Side-chain swaps in a nanobody against a bacterial nucleotidyltransferase

The target, a bacterial nucleotidyltransferase or one domain of it: MEGKNSRWQFRLKSHSDALASIEEIIPRYKDLNELEKDGLVQRFEFTVELVWKVMQDYLRETGYQGLSGPRPVIIQMGADGLIDPFMWNEILSTRNELSHIYDEDRSREHLDHIIFDYIPTLQQFQNKMLNLV

The starting nanobody, numbered sequentially along the chain: QVQLVESGGGLVQAEGSLRLSCLVSGDVSRIYSMGWYRQAPGKQREFVARINEFGITLYADSVRGRFTISKDNSKKTLYLQMGSLQPEDTAVYYCRLESDGDYWGQGTQVTVSS

Predicted structure:
Amino acid sequence: MEGKNSRWQFRLKSHSDALASIEEIIPRYKDLNELEKDGLVQRFEFTVELVWKVMQDYLRETGYQGLSGPRPVIIQMGADGLIDPFMWNEILSTRNELSHIYDEDRSREHLDHIIFDYIPTLQQFQNKMLNLV
Amino acid sequence: QVQLVESGGGLVQAEGSLRLSCLVSGDVSRIYSMGWYRQAPGKQREFVARINEFGITLYADSVRGRFTISKDNSKKTLYLQMGSLQPEDTAVYYCRLESDGDYWGQGTQVTVSS
């Protein structure tokens, strides 16, 4: 690609690979068994972990310091107009709730939000960051 | 610019049917999902149905089994087939489109008389 890439651009590649692993599953969502649904959830959690670190690396490159953990990173990205911080706080809260493992009613509700709201949000972020060079 | 224009609303008696349409005009890139929402007087806007780019659908519990969402990509049109309508379905129905932005139509009134 370019002769030199920044840290957030290299991490964006890892995030993009993780997101692609989810995207290949989504078209057959209705046919997933419970083990496959657990795998989808774990891929989502990993993808969310990578994406806020992309944001952190990006903010550090632009001069921000002392941003520790995902919530301050999301706040600053929102203040910079790059994301909707309310949607991203919802994504983080869902990732945290998913660590409480399988409550079937809550898992189905979270899976619906993952499929319809959070994956498109991750895809839109990926596209936005790719357009930054 | 992206515009959403709903049509097909009107007055119908209970147990009746209506079909709503939402025409998408303007330049829109990748459409991640489209959906229908409704707002009755004095209430908050509530989710009715959604369809994503893969054709997966989601319905509010209150309409599951009675409403069917569909789309025709060649006509850039979203549909909501509403059956077994009840007075509590009375609302303004809004089309929503999620792409690189979040777009809403102006709404179409559905009134179900008893």

All structures and binding effects described here, however reasonable, were computed rather than measured.

1. The first candidate carried I56L in CDR2. The starting nanobody had no reliable placement on the target, so I56 had no assignable contacts. The candidate ranked better and became the template, the best design so far and the basis for further swaps. L56 lay against target Y29 and K30, suggesting that leucine's shape suited this helical surface better than that of β-branched isoleucine.

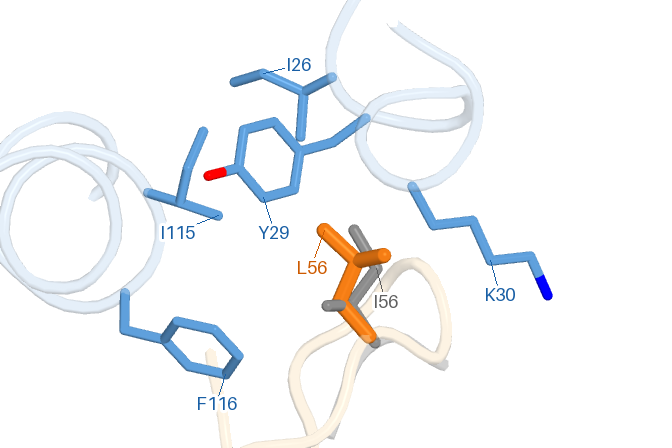
I56L near target I26, Y29, K30 and F116, with the old side chain gray, the new one orange and target residues blue. Dashes in these pictures mark polar contacts in a single prediction; only those that persist from model to model count as bonds in the text.

2. D100F replaced a CDR3 aspartate that made no lasting contact with the target. The modelled interaction got weaker, and the template was kept. The candidate could not be placed with confidence, so no contact explained the loss.

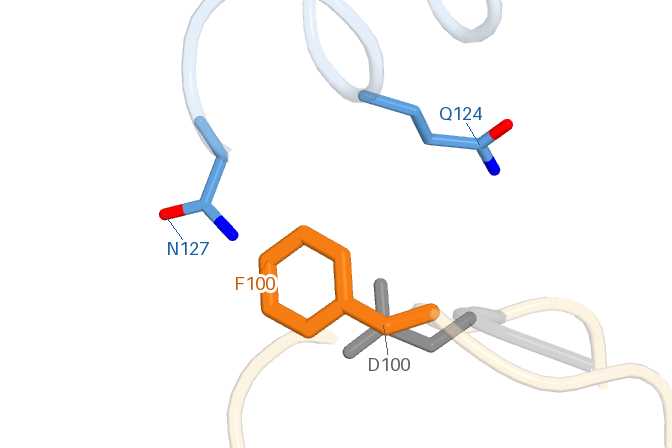
D100F beside target Q124 and N127.

3. F54Y in CDR2 was combined with D100F and G101N in CDR3. F54 had rested on target I26 and P27, while neither CDR3 residue had a steady partner. This candidate ranked better, and all three swaps entered the template. Y54 kept the same neighbours, F100 grazed target Q124, N101 remained free, and binder S99 lost its backbone hydrogen bond to Q124. The contacts offered no clear explanation, although D100F evidently fared differently in company than alone.

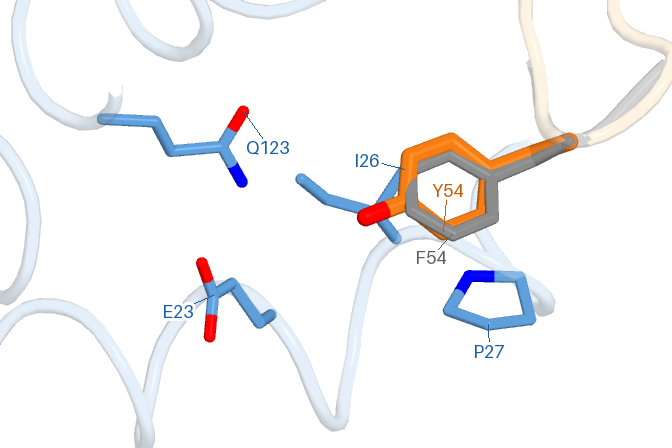
F54Y among target E23, I26, P27 and Q123.

4. S33E, L58D and S99A altered CDR1, CDR2 and CDR3, respectively. S33 had lacked a steady contact, L58 had leaned on target D112 and F116, and S99 had brushed target Q124. The candidate was predicted to bind far more weakly. It adopted a different pose, with E33 forming a salt bridge to target R7, both E33 and D58 against target F10, and A99 just reaching target K53. The added negative charges may have favored this other site over the original one.

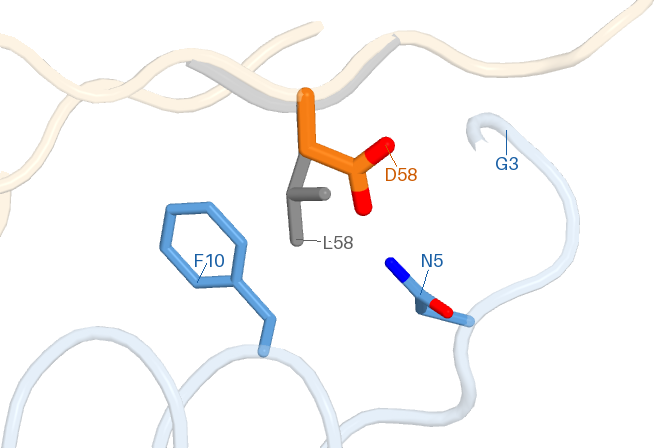
L58D near target G3, N5 and F10, with the old binder laid onto the new pose.

5. N52W and T57F put two aromatic rings into CDR2, where N52 had packed against target F116 and T57 had only skimmed it. The result ranked far worse, and no dependable pose emerged. One or both rings may have been too bulky for the space beside F116.

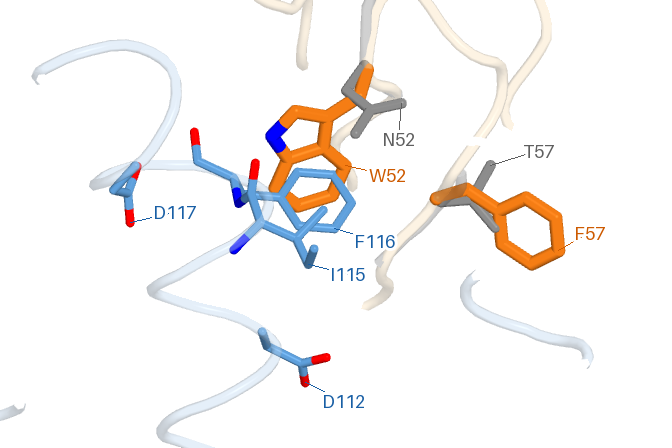
N52W and T57F laid onto the template's pose, near target D112, I115, F116 and D117.

6. Y32S in CDR1 came with Y54N and L58P in CDR2. Y32 had covered target P120, Q123 and Q124, Y54 had met target I26 and P27, and L58 had met target D112 and F116. The modelled interaction became much weaker, with no well-defined complex. Removing two rings probably cost packing surface, and proline may have distorted the backbone, but these effects could not be separated.

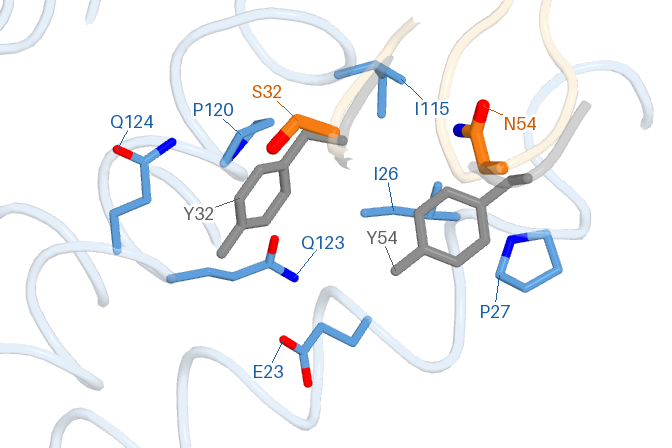
Y32S and Y54N laid onto the template's pose, near target I26, P27, P120, Q123 and Q124.

7. R50Y in CDR2 was paired with F100N in CDR3. R50 had lain against target F116, hydrogen-bonded to its backbone and formed a salt bridge with target D117; F100 had lightly touched target Q124. This candidate ranked far worse and had no trustworthy placement. Losing the charge pair with D117 was a plausible cause, though F100N may have contributed.

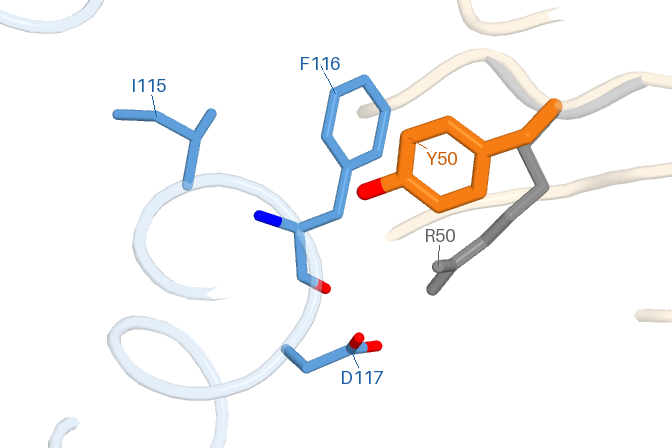
R50Y laid onto the template's pose, beside target I115, F116 and D117.

8. E98I replaced a CDR3 glutamate that sat close to the similarly charged target D117. Binding was predicted to be weaker, so the swap was set aside. Yet I98 packed against target P120 and Q124, binder S33 reached P120, S99 regained its backbone hydrogen bond to Q124, and F100 met target K128. These apparently favorable contacts did not account for the outcome.

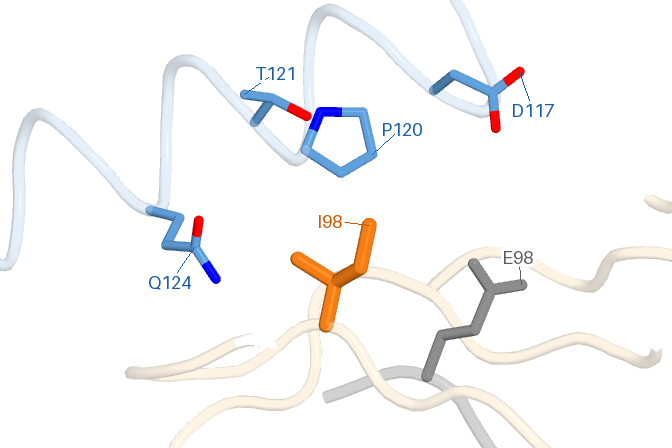
E98I among target D117, P120, T121 and Q124.

9. Y32R and Y54I exchanged the CDR1 tyrosine lying over target P120, Q123 and Q124 and the CDR2 tyrosine lying on target I26 and P27. The pair ranked far worse, leaving the nanobody's position uncertain. As in candidate 6, both rings were gone. A flexible, charged arginine may have been a poor substitute for the flat face of Y32, but neither swap was tested alone.

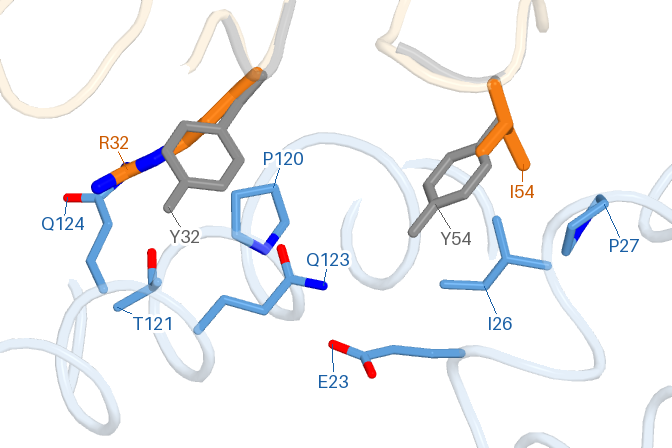
Y32R and Y54I laid onto the template's pose, near target I26, P27, P120, Q123 and Q124.

10. L58D in CDR2 and E98I in CDR3 were made together. L58 had contacted target D112 and F116, and E98 had sat near target D117. The modelled interaction got stronger, making this the new template. D58 stayed against F116 despite the nearby charge of D112, and I98 brushed target P120 and Q124. Binder R30 gained a salt bridge to target E23, while binder E53 approached that same acid and hydrogen-bonded to target Q123. R50 lost its hydrogen bond to F116, and N52 its packing there. Since E98I alone had ranked worse, its effect apparently depended on position 58, perhaps through a resettling of the interface.

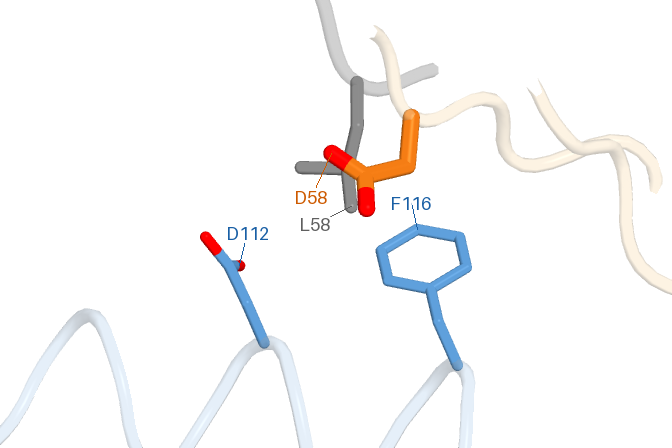
L58D beside target D112 and F116.

11. F100H changed a CDR3 residue that now lay across target N127, K128 and N131, with a backbone hydrogen bond to target Q124. The candidate was predicted to bind much more weakly. H100 made only glancing contact with Q124, N127 and K128. The smaller, more polar ring probably covered this stretch of helix less well than phenylalanine.

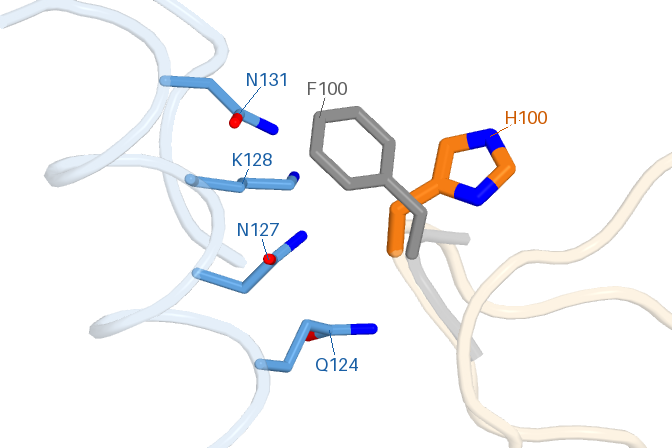
F100H among target Q124, N127, K128 and N131.

12. R50L in CDR2 was joined by S99N in CDR3. R50 had packed against target F116 and paired with target D117, while S99 had a backbone hydrogen bond to target Q124. The combination ranked far worse and yielded no convincing pose. Leucine's inability to bond with D117 was a likely factor, although S99N could also have disturbed its loop.

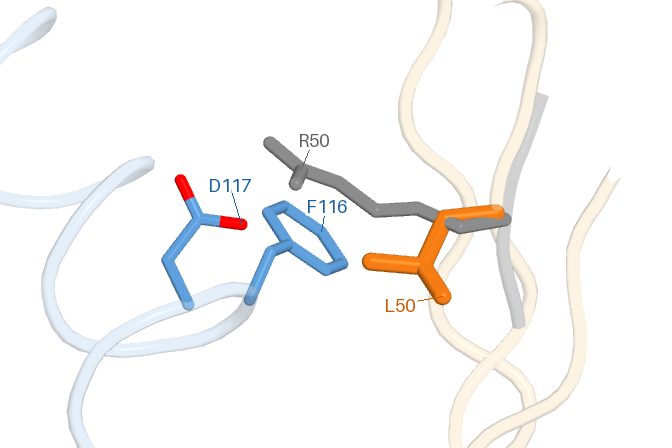
R50L near target F116 and D117.

13. Y54Q in CDR2 accompanied D102L in CDR3. Y54 had rested on target I26 and P27 and hydrogen-bonded to target Q123; D102 had hydrogen-bonded to target Q124. Tighter binding was predicted, and both swaps joined the template. Q54 still touched I26, and L102 settled against D84 in a target loop. Binder S33 gained a hydrogen bond to the backbone of target F116, R50 gained one to target H113, and N52 returned to F116. The R30 and E53 interactions acquired in candidate 10 disappeared. An uncharged residue beside D84 may have allowed a better fit around F116, though neither swap was isolated.

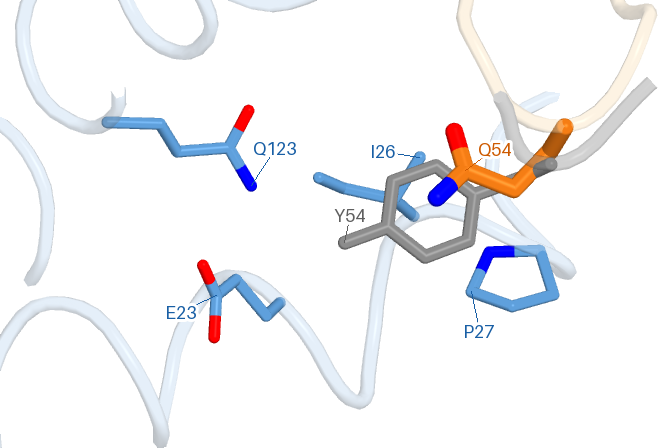
Y54Q among target E23, I26, P27 and Q123.

14. F100Y and L102D both lay in CDR3. F100 had engaged target K128 through packing and a backbone hydrogen bond, and L102 had touched target D84. The modelled interaction got far weaker. Y100 kept only the packing, while D102 hydrogen-bonded to target Q124 but brought its negative charge near D84. Binder S33 and R50 lost their new hydrogen bonds, and D58 its packing against target D112. Repulsion from D84 was a reasonable explanation, but the added hydroxyl at position 100 could have shared the blame.

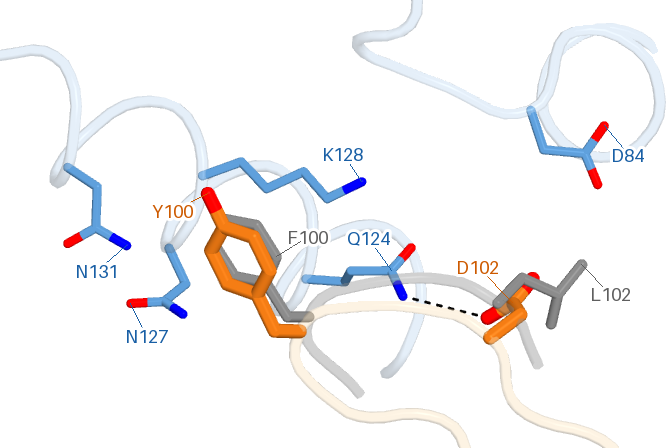
F100Y and L102D near target D84, Q124 and K128.

15. R50T and L56W shortened one CDR2 side chain and enlarged another. R50 had engaged target H113, F116 and D117, and L56 had lain against target I26 and F116. The candidate ranked about the same, and the template stayed unchanged. T50 touched F116 and hydrogen-bonded to D117, while W56 spread over target I26, Y29, K30 and F116. Binder framework residue Y37 reached target F86 and M87 and also bonded to D117, but S99 and N101 lost their backbone hydrogen bonds to target Q124. New polar partners for D117 and broader packing may have offset the losses.

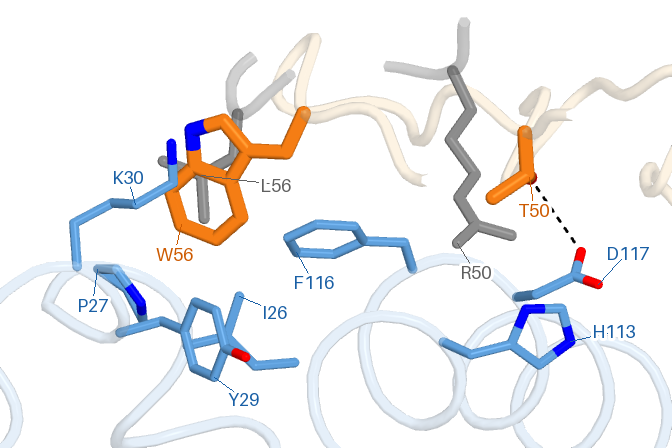
L56W and R50T near target I26, Y29, K30, H113, F116 and D117.

16. R50L alone replaced the CDR2 arginine that hydrogen-bonded to target H113, lay on target F116 and paired with target D117. Predicted binding was far weaker, and the complex had no settled geometry. Read alongside the threonine candidate, this suggested that the site needed a well-placed polar partner for D117, which a hydrocarbon side chain could not supply.

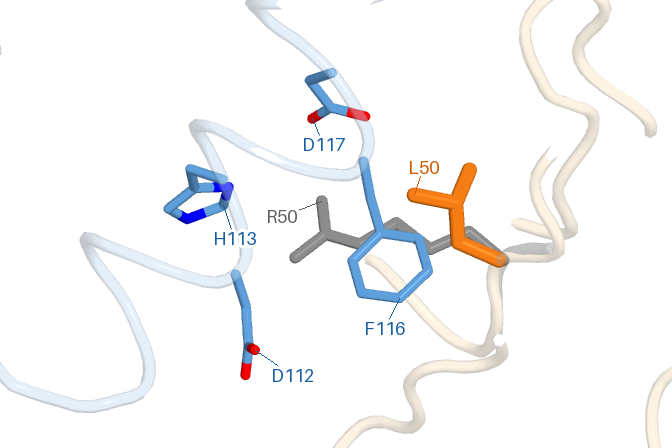
R50L laid onto the template's pose, near target D112, H113, F116 and D117.

17. R30S in CDR1 was combined with L56P in CDR2. R30 had only grazed target Q123, whereas L56 had packed against target I26 and F116. The candidate ranked far worse and could not be reliably positioned. Proline was the likelier cause, since it would shrink a hydrophobic contact and constrain the loop, but an effect of R30S could not be excluded.

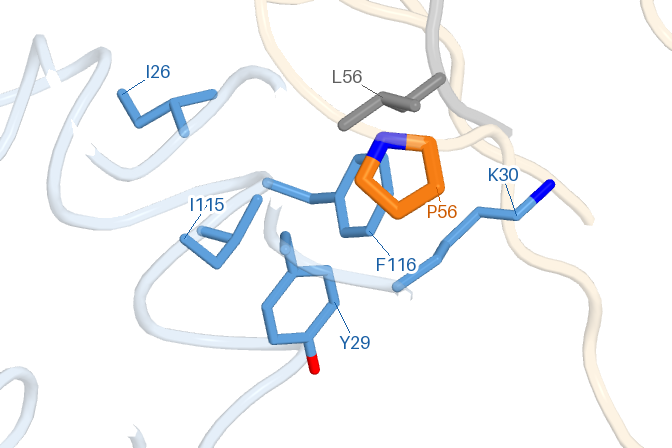
L56P laid onto the template's pose, near target I26, Y29, K30 and F116.

18. S99P changed a CDR3 serine that made a backbone hydrogen bond to target Q124. The modelled interaction weakened greatly. P99 touched Q124 without that bond, and the pose shifted. Binder R50 lost its hydrogen bond to target H113, D58 its packing against target D112, and R96 its salt bridge to target D117. Proline, which is rigid and lacks an amide hydrogen, probably reshaped the loop enough to disturb distant contacts.

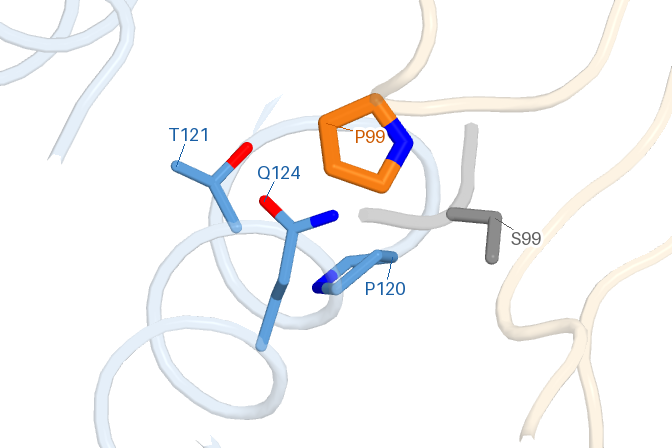
S99P near target P120, T121 and Q124, with the old binder laid onto the new pose.

Candidate 13 was the best design overall and ranked far better than the starting nanobody, from which it differed by F54Q, I56L, L58D, E98I, D100F, G101N and D102L. Its interface was predicted with confidence.

Its sequence: QVQLVESGGGLVQAEGSLRLSCLVSGDVSRIYSMGWYRQAPGKQREFVARINEQGLTDYADSVRGRFTISKDNSKKTLYLQMGSLQPEDTAVYYCRLISFNLYWGQGTQVTVSS

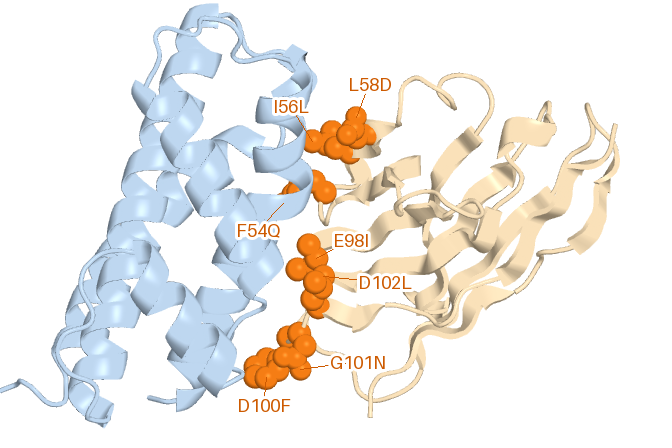
The whole final complex, with the target pale blue, the binder pale orange and side chains that differ from the start as orange spheres.

The predictions favored a binder that combined packing around target F116 and P120 with polar bonds to target D117 and Q124. Binder R50 and R96 supplied salt bridges to D117, and threonine at 50 was tolerated in a candidate that also carried W56. The small polar residues S33 and N52 fitted against F116, while Y32 and I98 covered P120 and Q124. Hydrophobic L56 spanned target I26 and F116, flanked by Q54 and D58. In CDR3, the favored arrangement had backbone hydrogen bonds from S99 and N101 to target Q124, phenylalanine at 100 against target K128, and uncharged leucine at 102 beside target D84.

The clearest things to avoid in the binder were leucine at 50, proline at 99 and histidine at 100, each predicted to weaken binding greatly on its own. Combined swaps also argued, less directly, against losing Y32, adding large rings at 52 and 57, placing proline at 56 or 58, and restoring an acid at 102. Some preferences depended on context: F100 and I98 each ranked worse when introduced alone, yet both belonged to the best design.